# Designing a nanobody against a YpoC family protein

A single tryptophan lies among the small, greasy and charged side chains of a mostly helical site on the target, a YpoC family protein from Neobacillus. The binding outcomes here are predictions, drawn from computed structures of target and binder together, and nothing is measured.

Target sequence: MNNRGEAVAAILAEWEGIQKQLAPLFRARDSKNTKKWMERGINLYLQFLYLTNHETYPPINRKRYDQFLFKPVNLEERIEFIKSRPEFYPSYRQLTELMNEQEKQFAKSNIKKKSSRQ

Starting nanobody: EVQLVESGGGLVQPGGSLRLSCAASGRTDSINAMAWFRQAPGQEREFVAGIGWISGYTLYADSVRGRFTNSRDNSKNTLYLQMNSLRAEDTAVYYCAAIDLGRGLSGRSTEQYDYWGQGTLVTVSS

Predicted starting complex, target first:
Amino acid sequence: MNNRGEAVAAILAEWEGIQKQLAPLFRARDSKNTKKWMERGINLYLQFLYLTNHETYPPINRKRYDQFLFKPVNLEERIEFIKSRPEFYPSYRQLTELMNEQEKQFAKSNIKKKSSRQ
Amino acid sequence: EVQLVESGGGLVQPGGSLRLSCAASGRTDSINAMAWFRQAPGQEREFVAGIGWISGYTLYADSVRGRFTNSRDNSKNTLYLQMNSLRAEDTAVYYCAAIDLGRGLSGRSTEQYDYWGQGTLVTVSS
Repeated sequence: MNNRGEAVAAILAEWEGIQKQLAPLFRARDSKNTKKWMERGINLYLQFLYLTNHETYPPINRKRYDQFLFKPVNLEERIEFIKSRPEFYPSYRQLTELMNEQEKQFAKSNIKKKSSRQ
Repeated sequence: EVQLVESGGGLVQPGGSLRLSCAASGRTDSINAMAWFRQAPGQEREFVAGIGWISGYTLYADSVRGRFTNSRDNSKNTLYLQMNSLRAEDTAVYYCAAIDLGRGLSGRSTEQYDYWGQGTLVTVSS
């Protein structure tokens, strides 16, 4: 029954694994492998976004970011920043913020789901 | 393209143990997650256990939790399923499956998996 909570635990475990891979790659300035692992991280964030909003991932047709109820502020601009320069450390910091913020959005989605009251 | 080959199936008595292996070959750097499914005669394939390829985080079907252990050896691109305390209802063809990099993490539905092995038969009978 808590398949969504189980899925979030799996997502957060994978994110920790990706972070462990990325840290030495940034230190070594290994742009090719950093980009590869950042792409894994971006896809993981999108899974989290869709899961939080009760949407199937991967979708048949991608939704516009403004169609998600439970999302970080300025999500579209932040994702575009990350995708434009995935090998840059500021992109990694931004992705880390998105992951943290999405976890808070997931908690909010569960509160509204369990209760008719805000 | 990823190819998956299962091995380790066989005949075992109730209460016994078996260890299944799934060797991945081809473009194994495109694997995001792997899982075991099983199919008994006349039934649909059902999820047994899944594993995130990077973290090793494992999900189990309730029917096997505590009896089966999923694990991986990244250096050999091999997924293992240790099956203990086997029961007659565990009799099935066991399939290895994998999810491609551009997709989600492991899930419980067959539709989420891009690559499939040919299966290995496990028979639990006295």

Numbering runs sequentially along each chain, without an antibody scheme. Each variant is built on and compared with the baseline, the best design so far.

## G52T

Problem: The starting nanobody has no reliable modelled placement. What does G52T, in CDR2, do?

Solution: It is expected to help and becomes the baseline. Glycine has no side chain to offer, whereas threonine's hydroxyl suits a carboxylate, and T52 hydrogen-bonds to target E14.

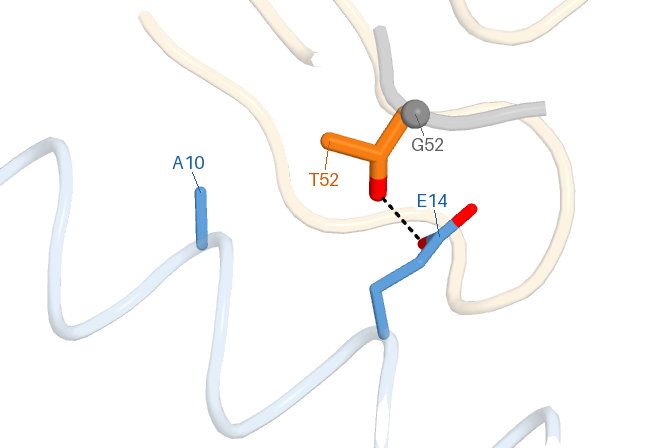
G52T beside target A10 and E14, with old side chains gray, new ones orange and target residues blue. Each close-up shows one of several predicted models, with close polar atoms joined by dashes; the text counts only contacts that most of the models share.

## D29N and N32L

Problem: How do D29N and N32L fare together in CDR1?

Solution: The modelled interaction gets weaker, so both are dropped. In the baseline, D29 forms a salt bridge with target K36 and a backbone hydrogen bond with target R40, while N32 only grazes target E14 and R40. The variant cannot be placed reliably. Losing the charge or adding a greasy leucine near charged residues could each be responsible.

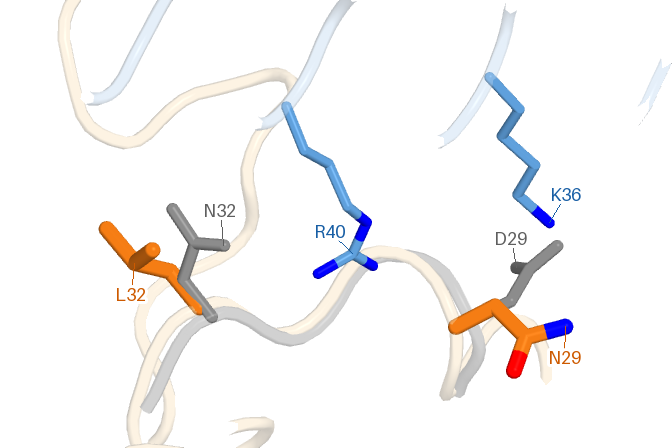
D29N and N32L overlaid on the earlier pose, near target K36 and R40.

## I54V

Problem: What follows when I54V shortens a CDR2 side chain?

Solution: The modelled interaction gets stronger, and V54 is kept. Isoleucine packs against target E14, G17, I18, W37 and R40. Valine retains the backbone hydrogen bond to E14 and rests on E14, G17 and W37. Losing contacts does not explain the gain, though the smaller group may fit more comfortably.

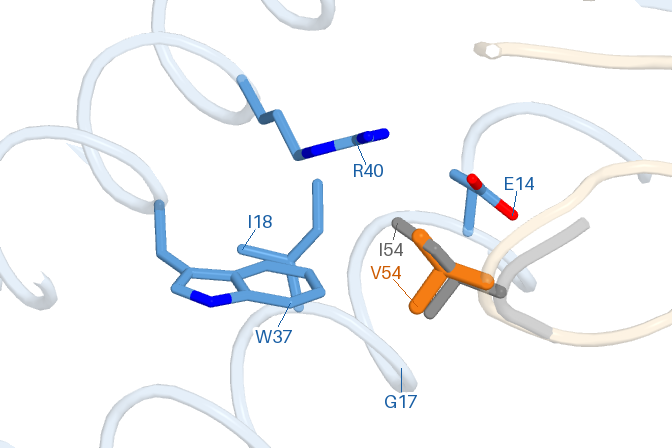
I54V with target E14, G17, I18, W37 and R40.

## R108K

Problem: Does exchanging one positive residue for another, R108K in CDR3, matter?

Solution: The predicted interaction is essentially unchanged, and R108 stays. Arginine forms a salt bridge with target E6, whereas lysine merely brushes target N3. That bridge therefore seems dispensable.

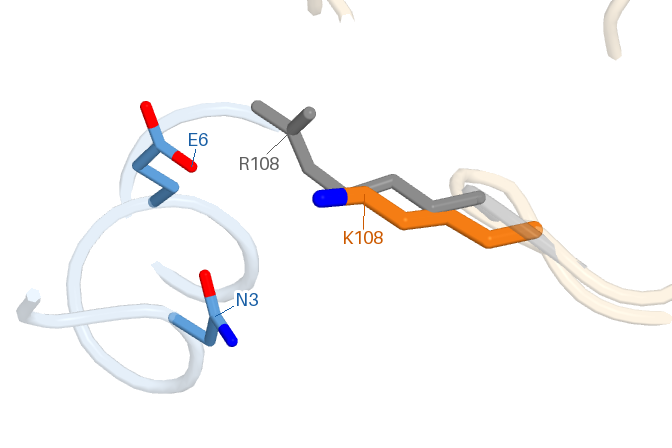
R108K with target N3 and E6.

## T52R

Problem: What happens with T52R, a long, positive side chain in CDR2?

Solution: It is expected to hurt greatly and is discarded. Threonine's hydrogen bond to target E14 gives way to a complex with no dependable arrangement. Arginine complements glutamate in charge, but probably needs too much room here.

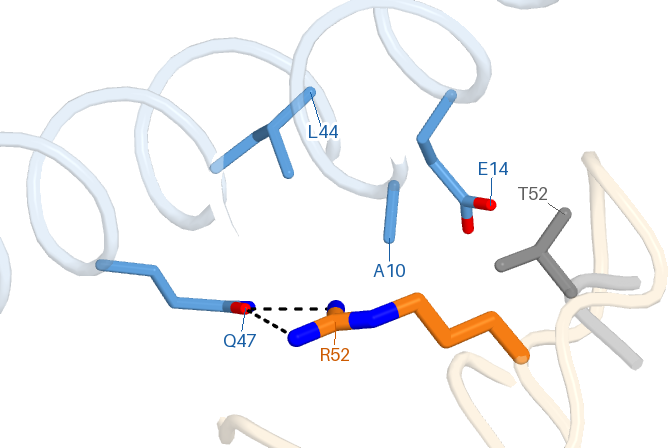
T52R with target A10, E14, L44 and Q47.

## T52N

Problem: How does the smaller, neutral T52N fare?

Solution: The modelled interaction gets much weaker, so T52 remains. Asparagine could in principle hydrogen-bond to target E14 as threonine does, yet this variant has no trustworthy placement. Shape and reach seem to matter beyond polarity alone.

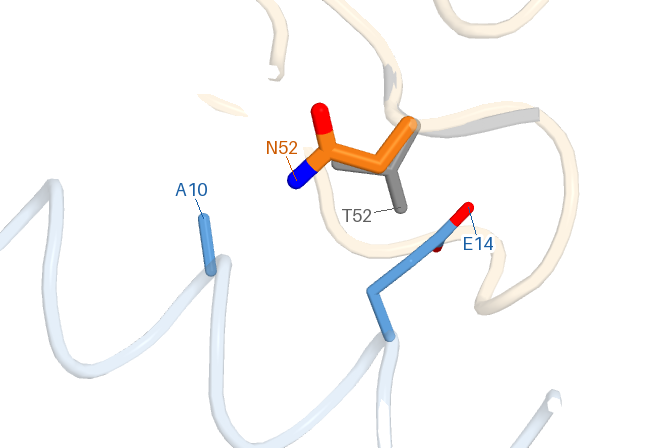
T52N overlaid on the earlier pose, beside target A10 and E14.

## W53F and Y57F

Problem: What comes of two aromatic substitutions in CDR2, W53F and Y57F?

Solution: Together they are expected to help, and both join the baseline. W53 hardly reaches target E14, while F53 packs against target R40. Binder position 57 covers target A9, A10 and A13 with either ring, and these nonpolar alanines offer a hydroxyl little. Neither substitution can be credited alone.

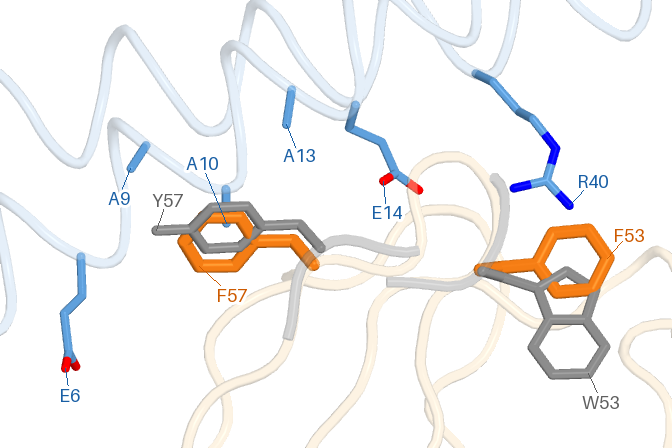
W53F and Y57F with target E6, A9, A10, A13, E14 and R40.

## L101I

Problem: Does moving a side-chain branch, L101I in CDR3, make a difference?

Solution: The modelled interaction holds about steady, and L101 is retained. Both isomers lie against target R40, whose hydrocarbon stem can presumably accommodate either.

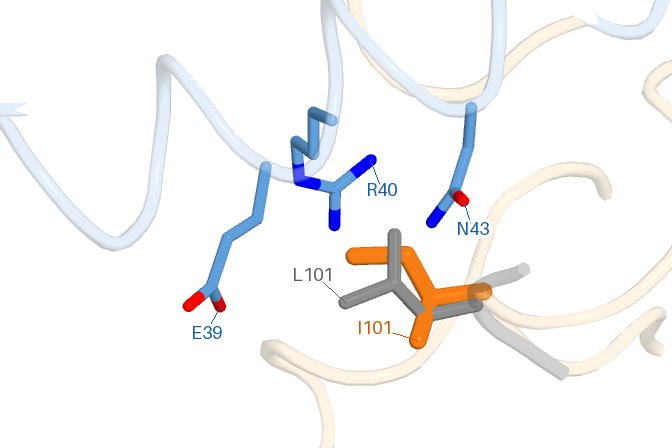
L101I with target E39, R40 and N43.

## D29R

Problem: What does reversing a CDR1 charge with D29R do?

Solution: This substitution is expected to hurt, so D29 stays. The backbone hydrogen bond to target R40 survives, but the salt bridge with target K36 becomes a close meeting of positive charges. Lost attraction fits both replacements of D29, with repulsion probably adding to the cost here.

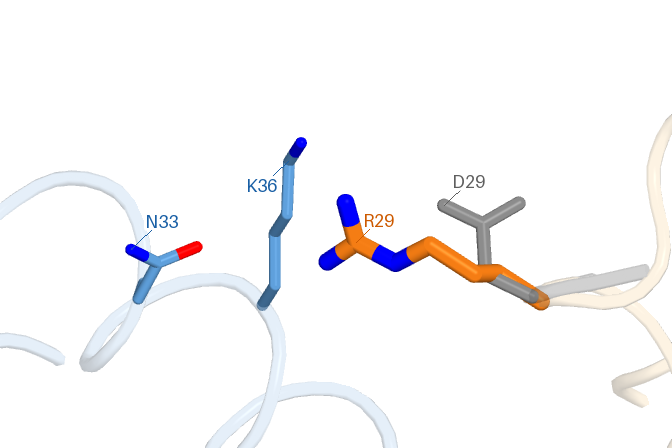
D29R with target N33 and K36.

## S55R and G102S

Problem: How do S55R in CDR2 and G102S in CDR3 combine?

Solution: The modelled interaction gets far weaker, and neither is kept. S55 nestles against target A13 and hydrogen-bonds to target E14 through both backbone and side chain, while G102 skims target Y57. The variant's placement is uncertain. Arginine may crowd serine's spot, but its effect is not isolated.

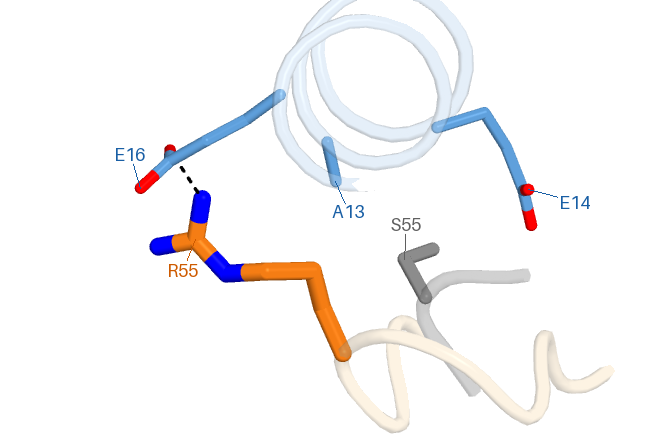
S55R with target A13, E14 and E16.

## I31W and S55Y

Problem: What is the effect of adding rings with I31W in CDR1 and S55Y in CDR2?

Solution: The pair is expected to hurt badly and is set aside. In the baseline, I31 has a backbone hydrogen bond with target R40, and S55 engages target A13 and E14. No convincing complex emerges for the variant, and either ring might be too bulky.

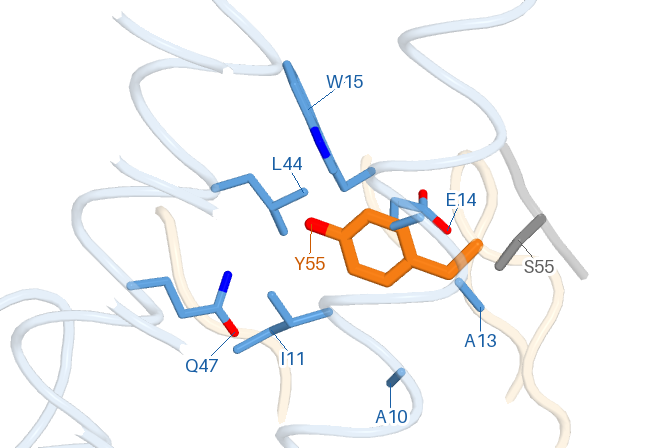
S55Y overlaid on the earlier pose, with target A10, I11, A13, E14, W15, L44 and Q47.

## L59P

Problem: What does L59P do at the end of CDR2?

Solution: It makes the modelled interaction much weaker, so L59 remains. Leucine packs against target E6, which proline scarcely reaches. Proline also lacks a backbone NH and may distort the strand supporting the loop.

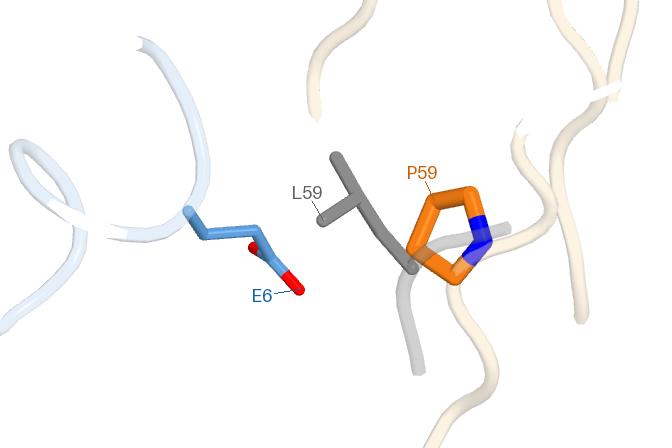
L59P beside target E6.

## S55E and F57W

Problem: How does CDR2 respond to S55E with F57W?

Solution: The modelled interaction weakens sharply, and both are dropped. Baseline S55 bonds to target E14 and F57 covers the target's alanines, but the variant finds no reliable position. Glutamate may repel E14, or tryptophan may fit poorly. Every variant enlarging S55 does badly, though each carries a second substitution.

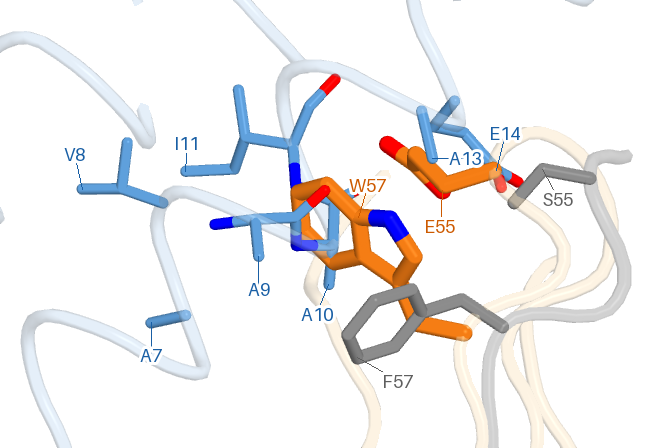
S55E and F57W overlaid on the earlier pose, with target A7, V8, A9, A10, I11, A13 and E14.

## T52G

Problem: What does restoring glycine with T52G do in the current CDR2?

Solution: It is expected to hurt severely, so T52 stays. The hydrogen bond to target E14 dwindles to a faint touch, and new packing of binder S55 against E14 does not compensate. With glycine, asparagine and arginine all faring worse, threonine's compact, branched shape and hydroxyl appear well matched here.

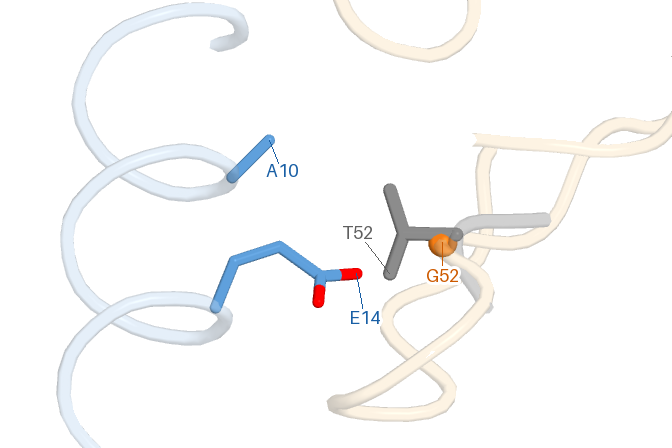
T52G with target A10 and E14.

## G102P and S109G

Problem: What follows from G102P and S109G in CDR3?

Solution: The modelled interaction gets stronger, and both are kept. G102 only skims target Y57, whereas P102 packs against target P58 and has backbone hydrogen bonds with target N43 and Q47. Position 109 makes no lasting contact either way.

Elsewhere, binder T52 and S55 gain packing on target E14. Binder D29 and I31 lose their backbone bonds to target R40, and binder L105 leaves target I11. Proline may brace the loop while glycine lets it adjust, but their contributions are not separated.

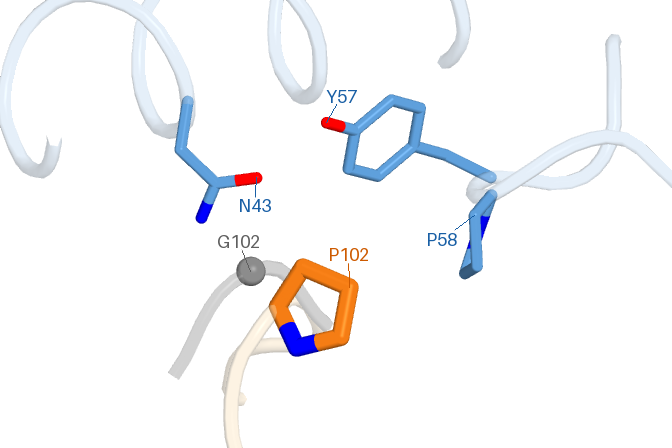
G102P with target N43, Y57 and P58.

## What this target wants from a binder

The best design carries G52T, W53F, I54V, Y57F, G102P and S109G. Its modelled interface is confident, and its predicted interaction is far stronger than the starting nanobody's.

Final nanobody: EVQLVESGGGLVQPGGSLRLSCAASGRTDSINAMAWFRQAPGQEREFVAGITFVSGFTLYADSVRGRFTNSRDNSKNTLYLQMNSLRAEDTAVYYCAAIDLPRGLSGRGTEQYDYWGQGTLVTVSS

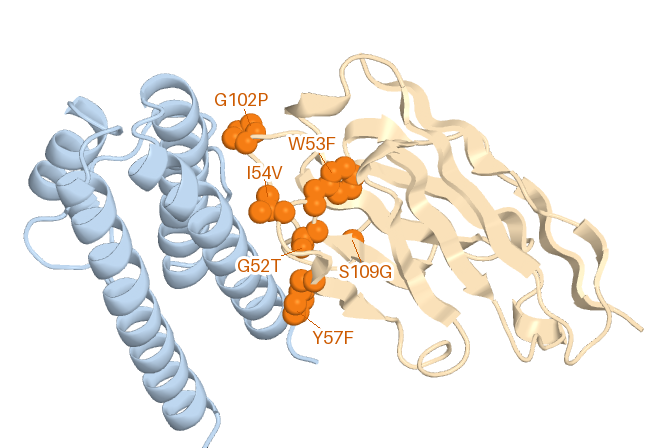
The final complex, with target pale blue, binder pale orange and side chains that differ from the start as orange spheres.

The predictions favor a compact CDR2 around target E14, with small hydroxyl side chains at binder 52 and 55 to hydrogen-bond to it. They favor valine at binder 54 against target G17, I18 and W37, phenylalanine at 57 over the alanine patch, and leucine at 59 against target E6.

Target R40 takes a hydrogen bond from binder N32 and packing from binder 101, where leucine or isoleucine serves. Binder P102, favored together with G109, meets target N43, Q47 and P58, and binder R103 also rests on P58. The salt bridge from binder R108 appears optional.

The predictions argue against replacing binder T52, putting proline at 59, or placing a positive charge at 29, although D29 is not among the final design's main contacts. More tentatively, they disfavor larger side chains at binder 55.